# Interface edits in a minibinder against a SnoaL-like protein

A helical phenylalanine lay at the heart of the site on this SnoaL-like domain-containing protein, among aliphatic side chains, acidic residues and a tyrosine-bearing loop. A 71-residue minibinder met this surface mainly through its first helix. All structures and outcomes described here were computed, and none was tested experimentally.

Target sequence: MHPFRKAVEERDVTAVEAMLADTVVFTSPVVFKPYVGKAITAALLRGVLRVFEDFRYIREIADGNGRDHAFVFEATIAGASGASGKKVMGCDFLHFNEDGLIDDFMVMVRPMSGAMALSEAMGAQFDRIQQEALELAQQFAGA

Starting binder sequence: SVAETISALGIILEFLSLEKENFEALAELTEETDPGGVNSPFAKAFWAKVKEVKAKIKATEALKKATEGLQ

Co-folded model of the target and the binder:
């Protein structure tokens, strides 16, 4: 099992963060603008792991040199106030640099109803995610 | 320090930009999919959130500019 897959499925946020290059470019499935930086990316990943239920990777595809990976996942976006969740399927497209760190992290999801539910659930998390990014930026600068 | 404050305000602006774009996408999609169209109460609520976030962006940009003037 790829170490990234293991870390995410175990919800080991510290292990995931350790795999991110300081210069990682994150492209979300719902916002066009990519974001640059380990702290922002780590905070967004923490938020998404809180909104995904029954998360699991179901398929892994890698290029011949192991530098580009695609990790196909299934999850349920938790429903608000006891409502039934929305199922999503998506893909994490990762590029690993020469140091073995993730420097490009692009996510795509389907279907539209699942993507919309994800966007709403992440919207409810933004104040918390912002605070986490500020804290992580100080931690990473102090390391 | 002033430099640390400027850096923090930069991070805040990046997240406010993300939040604005996210709610814009929700508002636009809801207008296309909800029976009420542009009059959908759900779409209107998302646009109200966009307006709120734009005000926060403006205030945060002003604070960042003022803080940069202290260097």
């Amino acid at each position: 099992m790829h170490p990234f897959r293991k870390a995410v499925e175990e919800r080991d946020v510290t292990a995931v963060e350790a795999m991110l290059a300081d210069t990682v470019v994150f492209t979300s499935p719902v916002v066009f603008k990519p974001y640059v930086g380990k702290a922002i990316t780590a905070a967004l990943l923490r938020g998404v792991l809180r909104v995904f239920e029954d998360f699991r990777y179901i398929r892994e595809i890698a290029d011949g040199n192991g530098r580009d990976h695609a990790f196909v996942f299934e999850a349920t976006i938790a429903g608000a106030s006891g409502a039934s969740g929305k199922k999503v399927m998506g893909c994490d497209f990762l590029h690993f640099n020469e140091d073995g760190l993730i420097d490009d992290f692009m996510v795509m999801v389907r279907p539209m109803s699942g993507a919309m539910a994800l966007s709403e659930a992440m919207g409810a998390q933004f104040d918390r995610i912002q605070q986490e990014a500020l804290e992580l930026a100080q931690q990473f600068a102090g390391a | 320090s002033v430099a640390e404050t400027i850096s923090a305000l930069g991070i805040i602006l990046e997240f406010l930009s993300l939040e604005k774009e996210n709610f814009e996408a929700l508002a636009e999609l809801t207008e296309e999919t909800d029976p009420g169209g542009v009059n959908s109460p759900f779409a209107k609520a998302f646009w109200a959130k966009v307006k709120e976030v734009k005000a926060k962006i403006k205030a945060t940009e002003a604070l960042k500019k003022a803080t940069e003037g202290l260097q």

Each candidate was built from and compared with the reference, the best design up to that point. Edits always refer to binder residues.

## I12L, F15W and N22Y

The candidate carrying I12L, F15W and N22Y ranked lower than the starting design. In the binder's first helix, Ile12 had touched target Gln130 and Leu134, Phe15 had occupied a largely hydrophobic patch around target Ile40 and Ile129, and Asn22 had hydrogen-bonded to target Ser119. The larger rings may have crowded the interface, but no reliable pose emerged to show this.

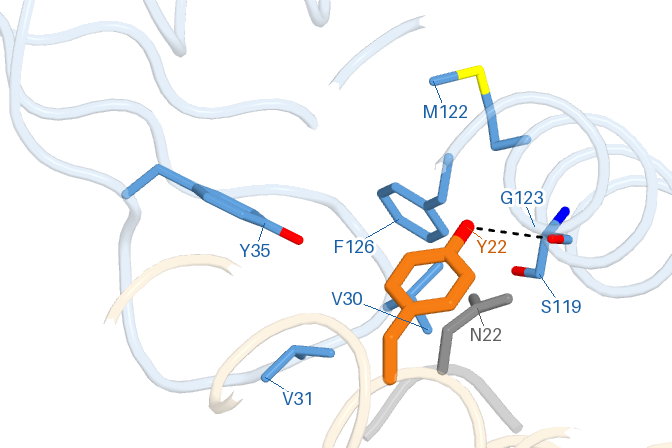
N22Y is shown near target Val31, Ser119 and Phe126, with the old side chain gray, the new one orange and target residues blue. Only one of the repeated predictions is pictured each time, with dashes for its possible hydrogen bonds; the text follows the consensus of the predictions, so the two can differ.

## E19R and L29M

E19R with L29M was predicted to be deleterious. Binder Glu19 had rested on target Phe126 near the like-charged Asp127, and binder Leu29 against target Met112 and Met116. Arginine might have relieved the charge repulsion, but the binder's placement became uncertain and the loss went unexplained.

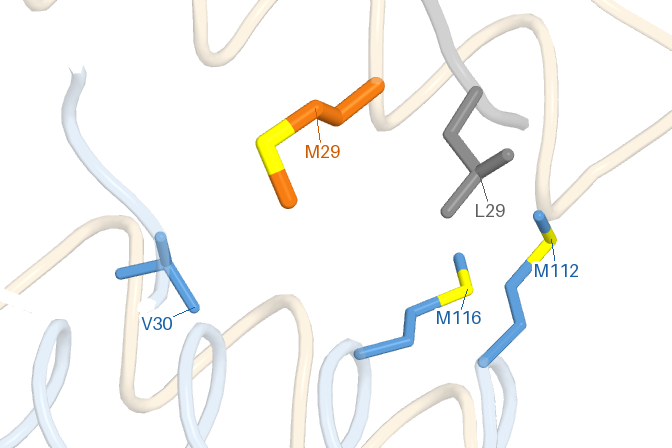
L29M is overlaid on the reference pose beside target Val30, Met112 and Met116.

## F15L and L18N

The calculation disfavored F15L with L18N. Binder Leu18 had nestled among target Val31, Tyr35, Leu44 and Phe126. No dependable pose was obtained, but a polar amide plausibly suited that greasy pocket poorly, and the edit at position 15 may have added to the cost.

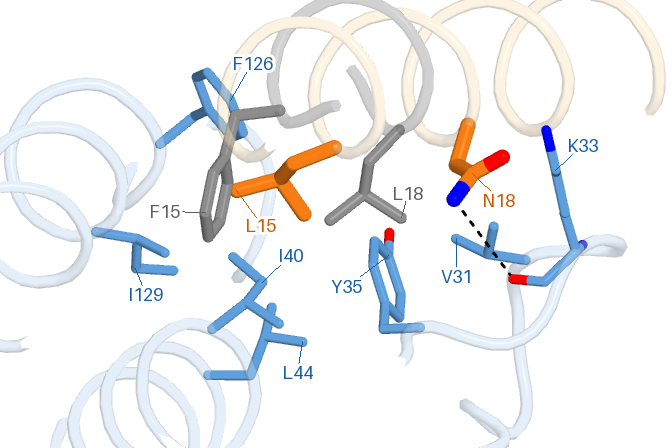
F15L and L18N are shown with target Val31, Tyr35, Ile40, Leu44 and Phe126.

## E14Q and F15V

With E14Q and F15V, predicted affinity was far higher, and this candidate became the reference. Binder position 14 traded a salt bridge to target Lys33 for a hydrogen bond to the backbone of target Val36. Binder Val15 kept target Ile40 and Gln130 but no longer reached Leu44, Ile129 or Ala133, while binder Ser17 gained a hydrogen bond to target Tyr35. The smaller side chain may have let the helix settle against the loop, although neither edit was tested alone.

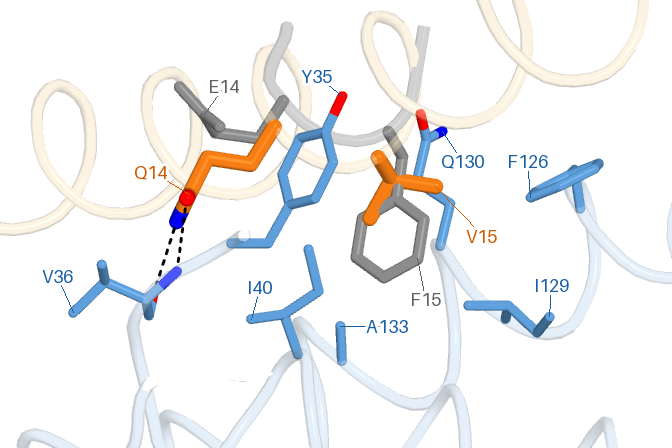
F15V and E14Q appear among target Tyr35, Val36, Ile40 and Gln130.

## I12Q, E19D and L29F

I12Q, E19D and L29F together scored far below the reference. They put a polar group beside target Leu134, shortened the side chain lying on target Phe126, and brought a ring to target Met112 and Met116. Lost nonpolar packing was a possible cause, but the complex could not be modelled with confidence.

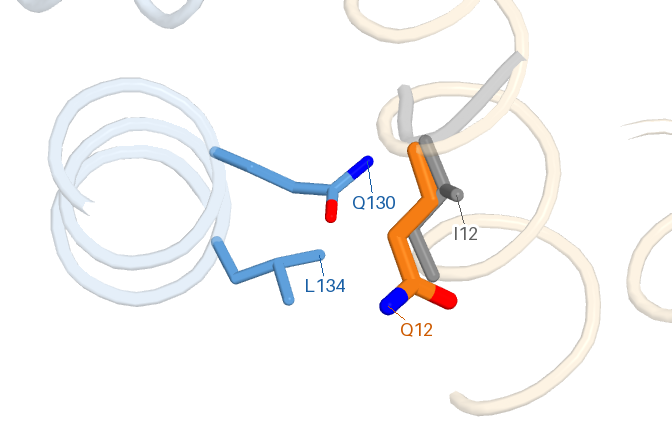
I12Q is shown beside target Gln130 and Leu134.

## E19K and E21L

Pairing E19K with E21L was predicted to be strongly deleterious. Binder Glu21 had touched target Val31 and Lys33 and hydrogen-bonded to target Tyr35, a bond that a leucine side chain cannot make. A positive charge at position 19, near target Asp127 in the reference, again came with an unresolved pose.

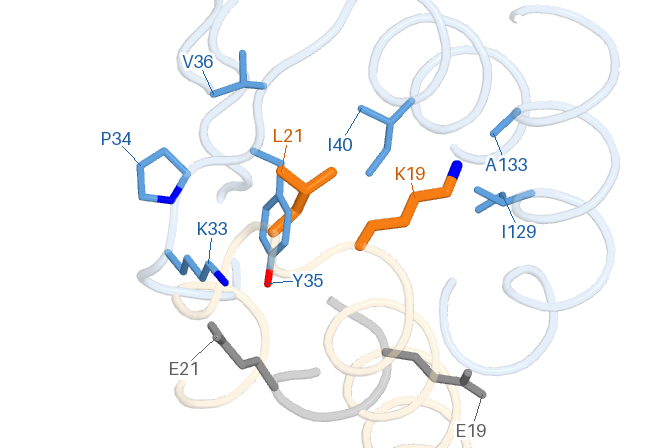
E21L and E19K are superimposed on the reference pose with target Lys33, Tyr35 and Ile129.

## N22I and L29I

N22I with L29I was predicted to be neutral and was not carried forward. Binder Ile22 lost asparagine's hydrogen bonding to target Ser119 but still lay against that residue and target Phe126. Binder Ile29 kept target Met116 and let go of Met112. Elsewhere, binder Val15 reached target Phe126, and binder Glu21 left target Lys33. Nonpolar packing may have offset the missing polar bonds.

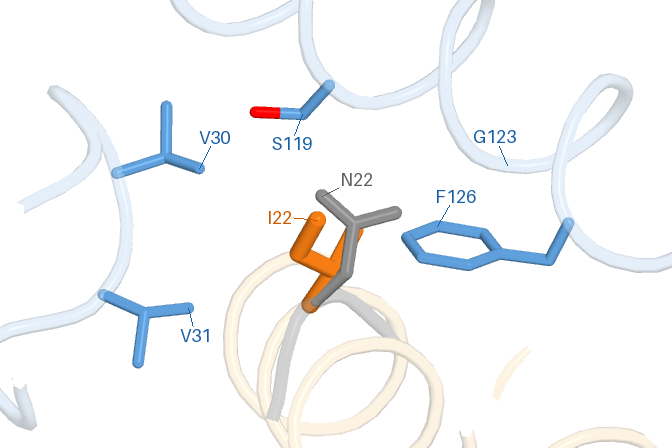
N22I is drawn with target Val30, Val31, Ser119 and Phe126.

## E19D, L26I and F46V

Predicted affinity fell sharply with E19D, L26I and F46V. Binder Leu26 had covered target Ser119 and Glu120, while Phe46, on the binder's second helix, had only grazed Glu120. Shortening residue 19 or branching residue 26 nearer the backbone could have disturbed the packing, though the pose was too uncertain to tell.

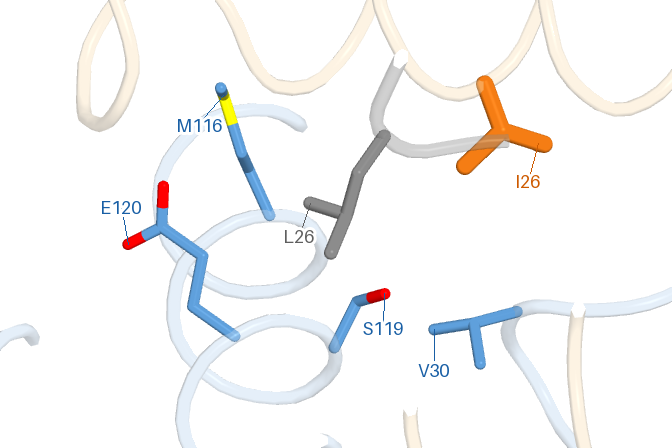
L26I is placed on the reference pose near target Met116, Ser119 and Glu120.

## A8F and V15L

The candidate with A8F and V15L ranked far lower. Binder Ala8 had only brushed target Leu134, and binder Val15 had fitted against target Ile40 and Gln130. Both edits added bulk to the early part of the first helix, which suggested crowding, but there was no trustworthy structure to confirm it.

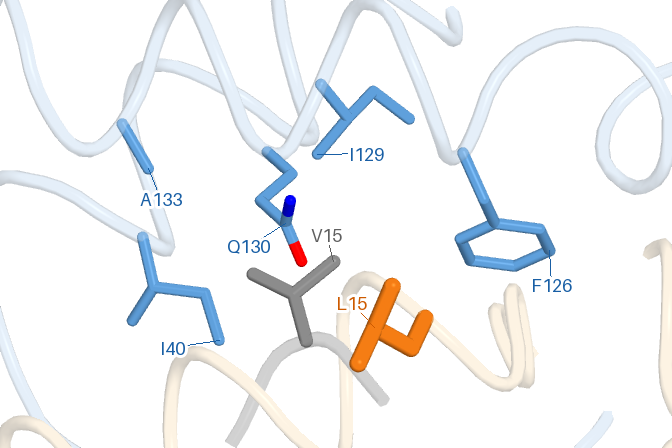
V15L is overlaid on the reference pose among target Ile40, Phe126, Gln130 and Ala133.

## L18I, L29Y and F46Y

L18I, L29Y and F46Y were jointly predicted to be beneficial, and all entered the reference. Binder Tyr46 hydrogen-bonded to target Glu120, which the phenylalanine ring could not do, and binder Tyr29 stayed against target Met112 and Met116. Binder Ile18 remained in its pocket but lost target Val31 and the backbone hydrogen bond to target Tyr35. Contact with target Ile40 passed from binder Val15 to Ile11. The bond to Glu120 was a plausible source of the gain, but it was not isolated.

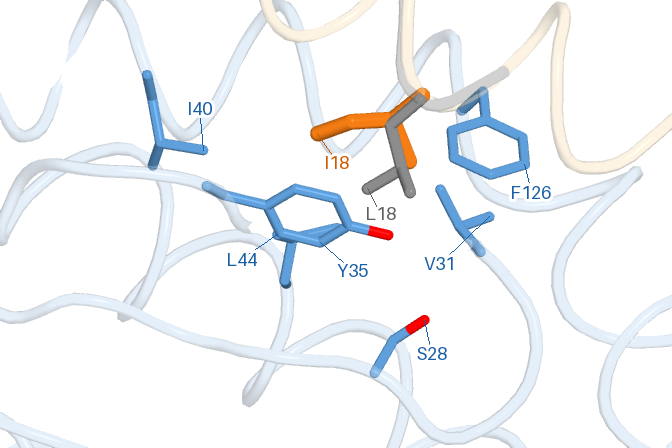
L18I is shown among target Val31, Tyr35, Leu44 and Phe126.

## I18F, E19W and L26N

The calculation strongly disfavored I18F, E19W and L26N. Binder residues 18 and 19 had both touched target Phe126, so large rings there may have competed for space. Asparagine also replaced the nonpolar cover over target Ser119 and Glu120. No clear binding mode emerged to separate these effects.

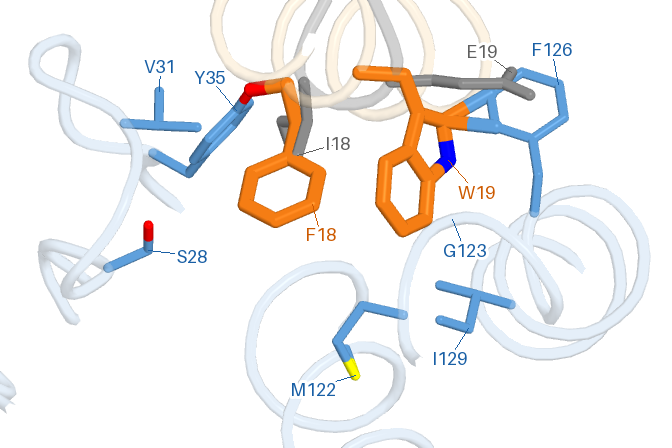
I18F and E19W appear with target Val31, Tyr35, Gly123 and Phe126.

## I12Q and E21F

I12Q with E21F scored below the reference. Binder Gln12 kept its contacts with target Gln130 and Leu134 and added a backbone hydrogen bond to Gln130. Binder Phe21 touched target Val31, as the glutamate had. These contacts did not explain the decline.

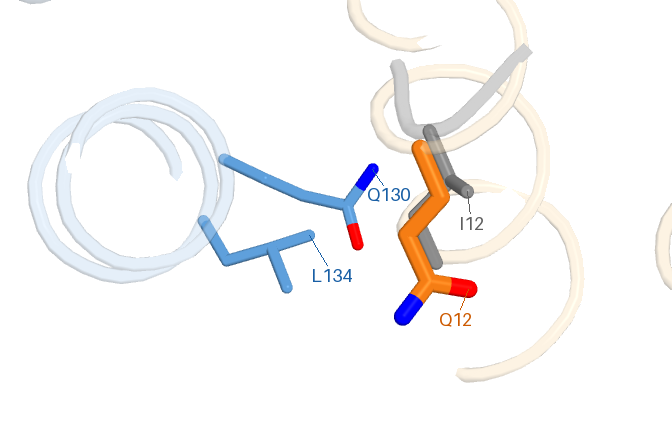
I12Q is drawn next to target Gln130 and Leu134.

## V15M, N22Y and L26S

For V15M, N22Y and L26S, predicted affinity was much lower. Binder Met15 extended beyond target Gln130 to Ile40, Phe126, Ile129 and Ala133. Binder Tyr22 exchanged hydrogen bonding to target Ser119 for a bond to target Ser28 and spread onto target Val30, Val31 and Met122. Binder Ser26 hydrogen-bonded to Ser119 but gave up leucine's packing. Wider contact thus did not mean a better prediction, perhaps because the larger residues strained the fit or because serine left the surface around target Glu120 uncovered.

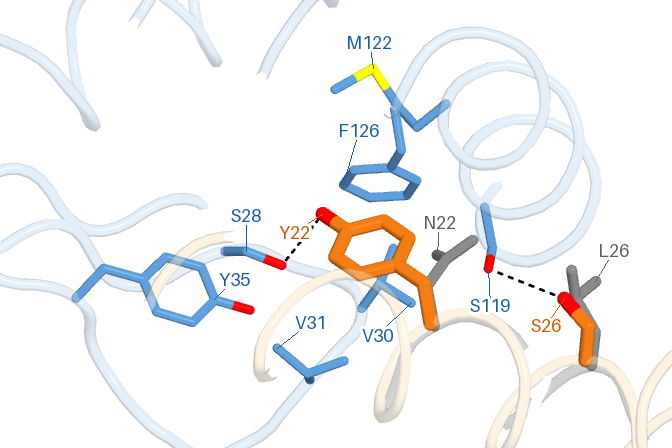
N22Y and L26S are shown with target Ser28, Val31, Ser119 and Phe126.

## I12L, E21W and Y46W

The combination of I12L, E21W and Y46W ranked far below the reference. It removed the binder hydroxyl suited to bonding target Glu120, placed a bulky indole by target Val31, and reshaped the contact with target Leu134. Without a credible pose, the cost could not be assigned to any one edit.

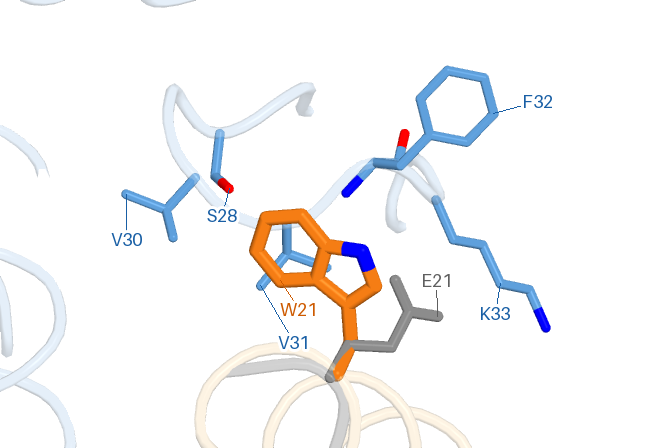
E21W is superimposed on the reference pose beside target Val31, Phe32 and Lys33.

## Q14M and Y29L

Q14M with Y29L scored about level with the reference, which was retained. Binder Met14 kept target Ile40 but lost the hydrogen bond to target Val36, and binder Leu29 met the same methionines as tyrosine had. Target Ile40 picked up binder Val15 and Ile18 in place of Ile11. Neither the Val36 bond nor a ring at position 29 appeared essential.

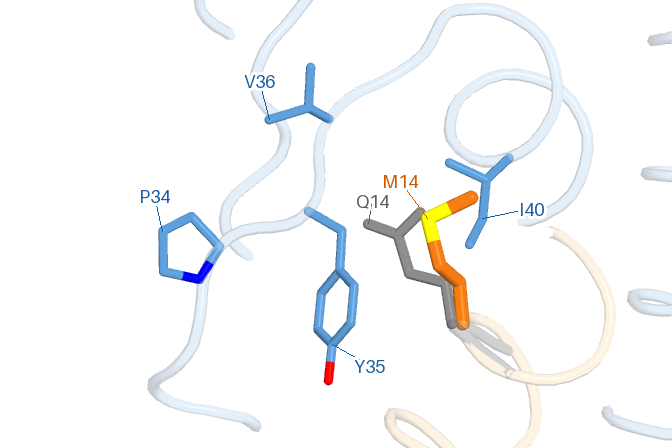
Q14M appears beside target Pro34, Tyr35, Val36 and Ile40.

## I18L and F42K

I18L with F42K was favored by the calculation, and both edits were kept. Binder Leu18 recovered target Val31 and the backbone hydrogen bond to target Tyr35. On the binder's second helix, where Phe42 had made no lasting target contact, Lys42 formed a salt bridge with target Glu120. Target Ile40 regained binder Val15 while losing Ile11 and Gln14. The restored pocket fit, the charge pairing or both could have supplied the benefit.

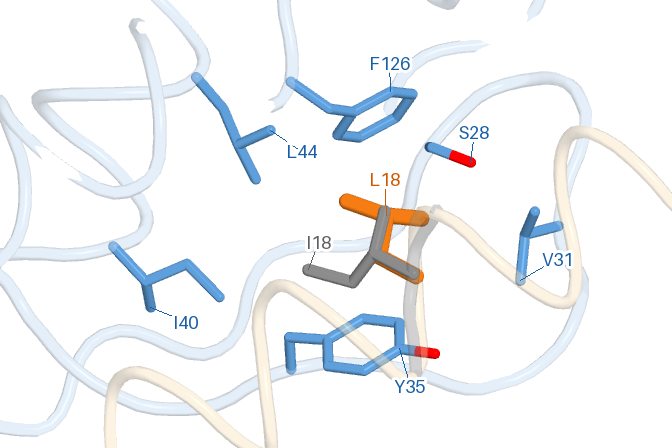
I18L is drawn among target Val31, Tyr35, Leu44 and Phe126.

## E14Q, F15V, L29Y, F42K and F46Y together

That last candidate was the best overall. With these five net edits, it ranked far higher than the start and had a confidently predicted interface.

Final binder sequence: SVAETISALGIILQVLSLEKENFEALAEYTEETDPGGVNSPKAKAYWAKVKEVKAKIKATEALKKATEGLQ

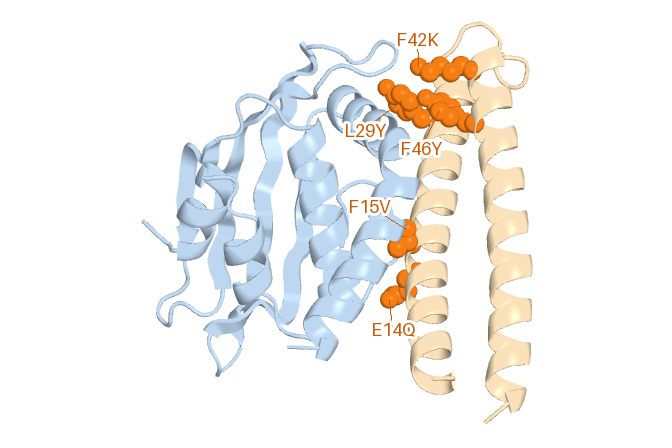
The whole final complex is shown with the target pale blue, the binder pale orange and side chains that differ from the start as orange spheres.

## What the predictions favored at this site

Because edits always came in groups, the preferences at single positions remained inferences. At the centre, the predictions favored leucine or isoleucine at binder position 18, against target Tyr35, Leu44 and Phe126, with a compact valine at 15. Binder Ile11 and Ile12 covered target Leu134, while binder Gln14 and Ser17 hydrogen-bonded to the target loop at Val36 and Tyr35, although methionine was tolerated at 14.

Further along the binder, asparagine or isoleucine at 22 and leucine at 26 suited the surface around target Ser119, and tyrosine, leucine or isoleucine at 29 suited the methionine patch. From the second helix, the best design addressed target Glu120 with a positive charge at 42 and a hydrogen-bond donor at 46.

The predictions argued against extra bulk at binder positions 8 and 15, a polar or aromatic residue at 18, tyrosine at 22, and valine or tryptophan at 46. Every candidate that replaced binder Ile12, Glu19, Glu21 or Leu26 also ranked lower. The calculation therefore favored leaving those in place, including Glu19 on target Phe126, despite the like charge of target Asp127 nearby.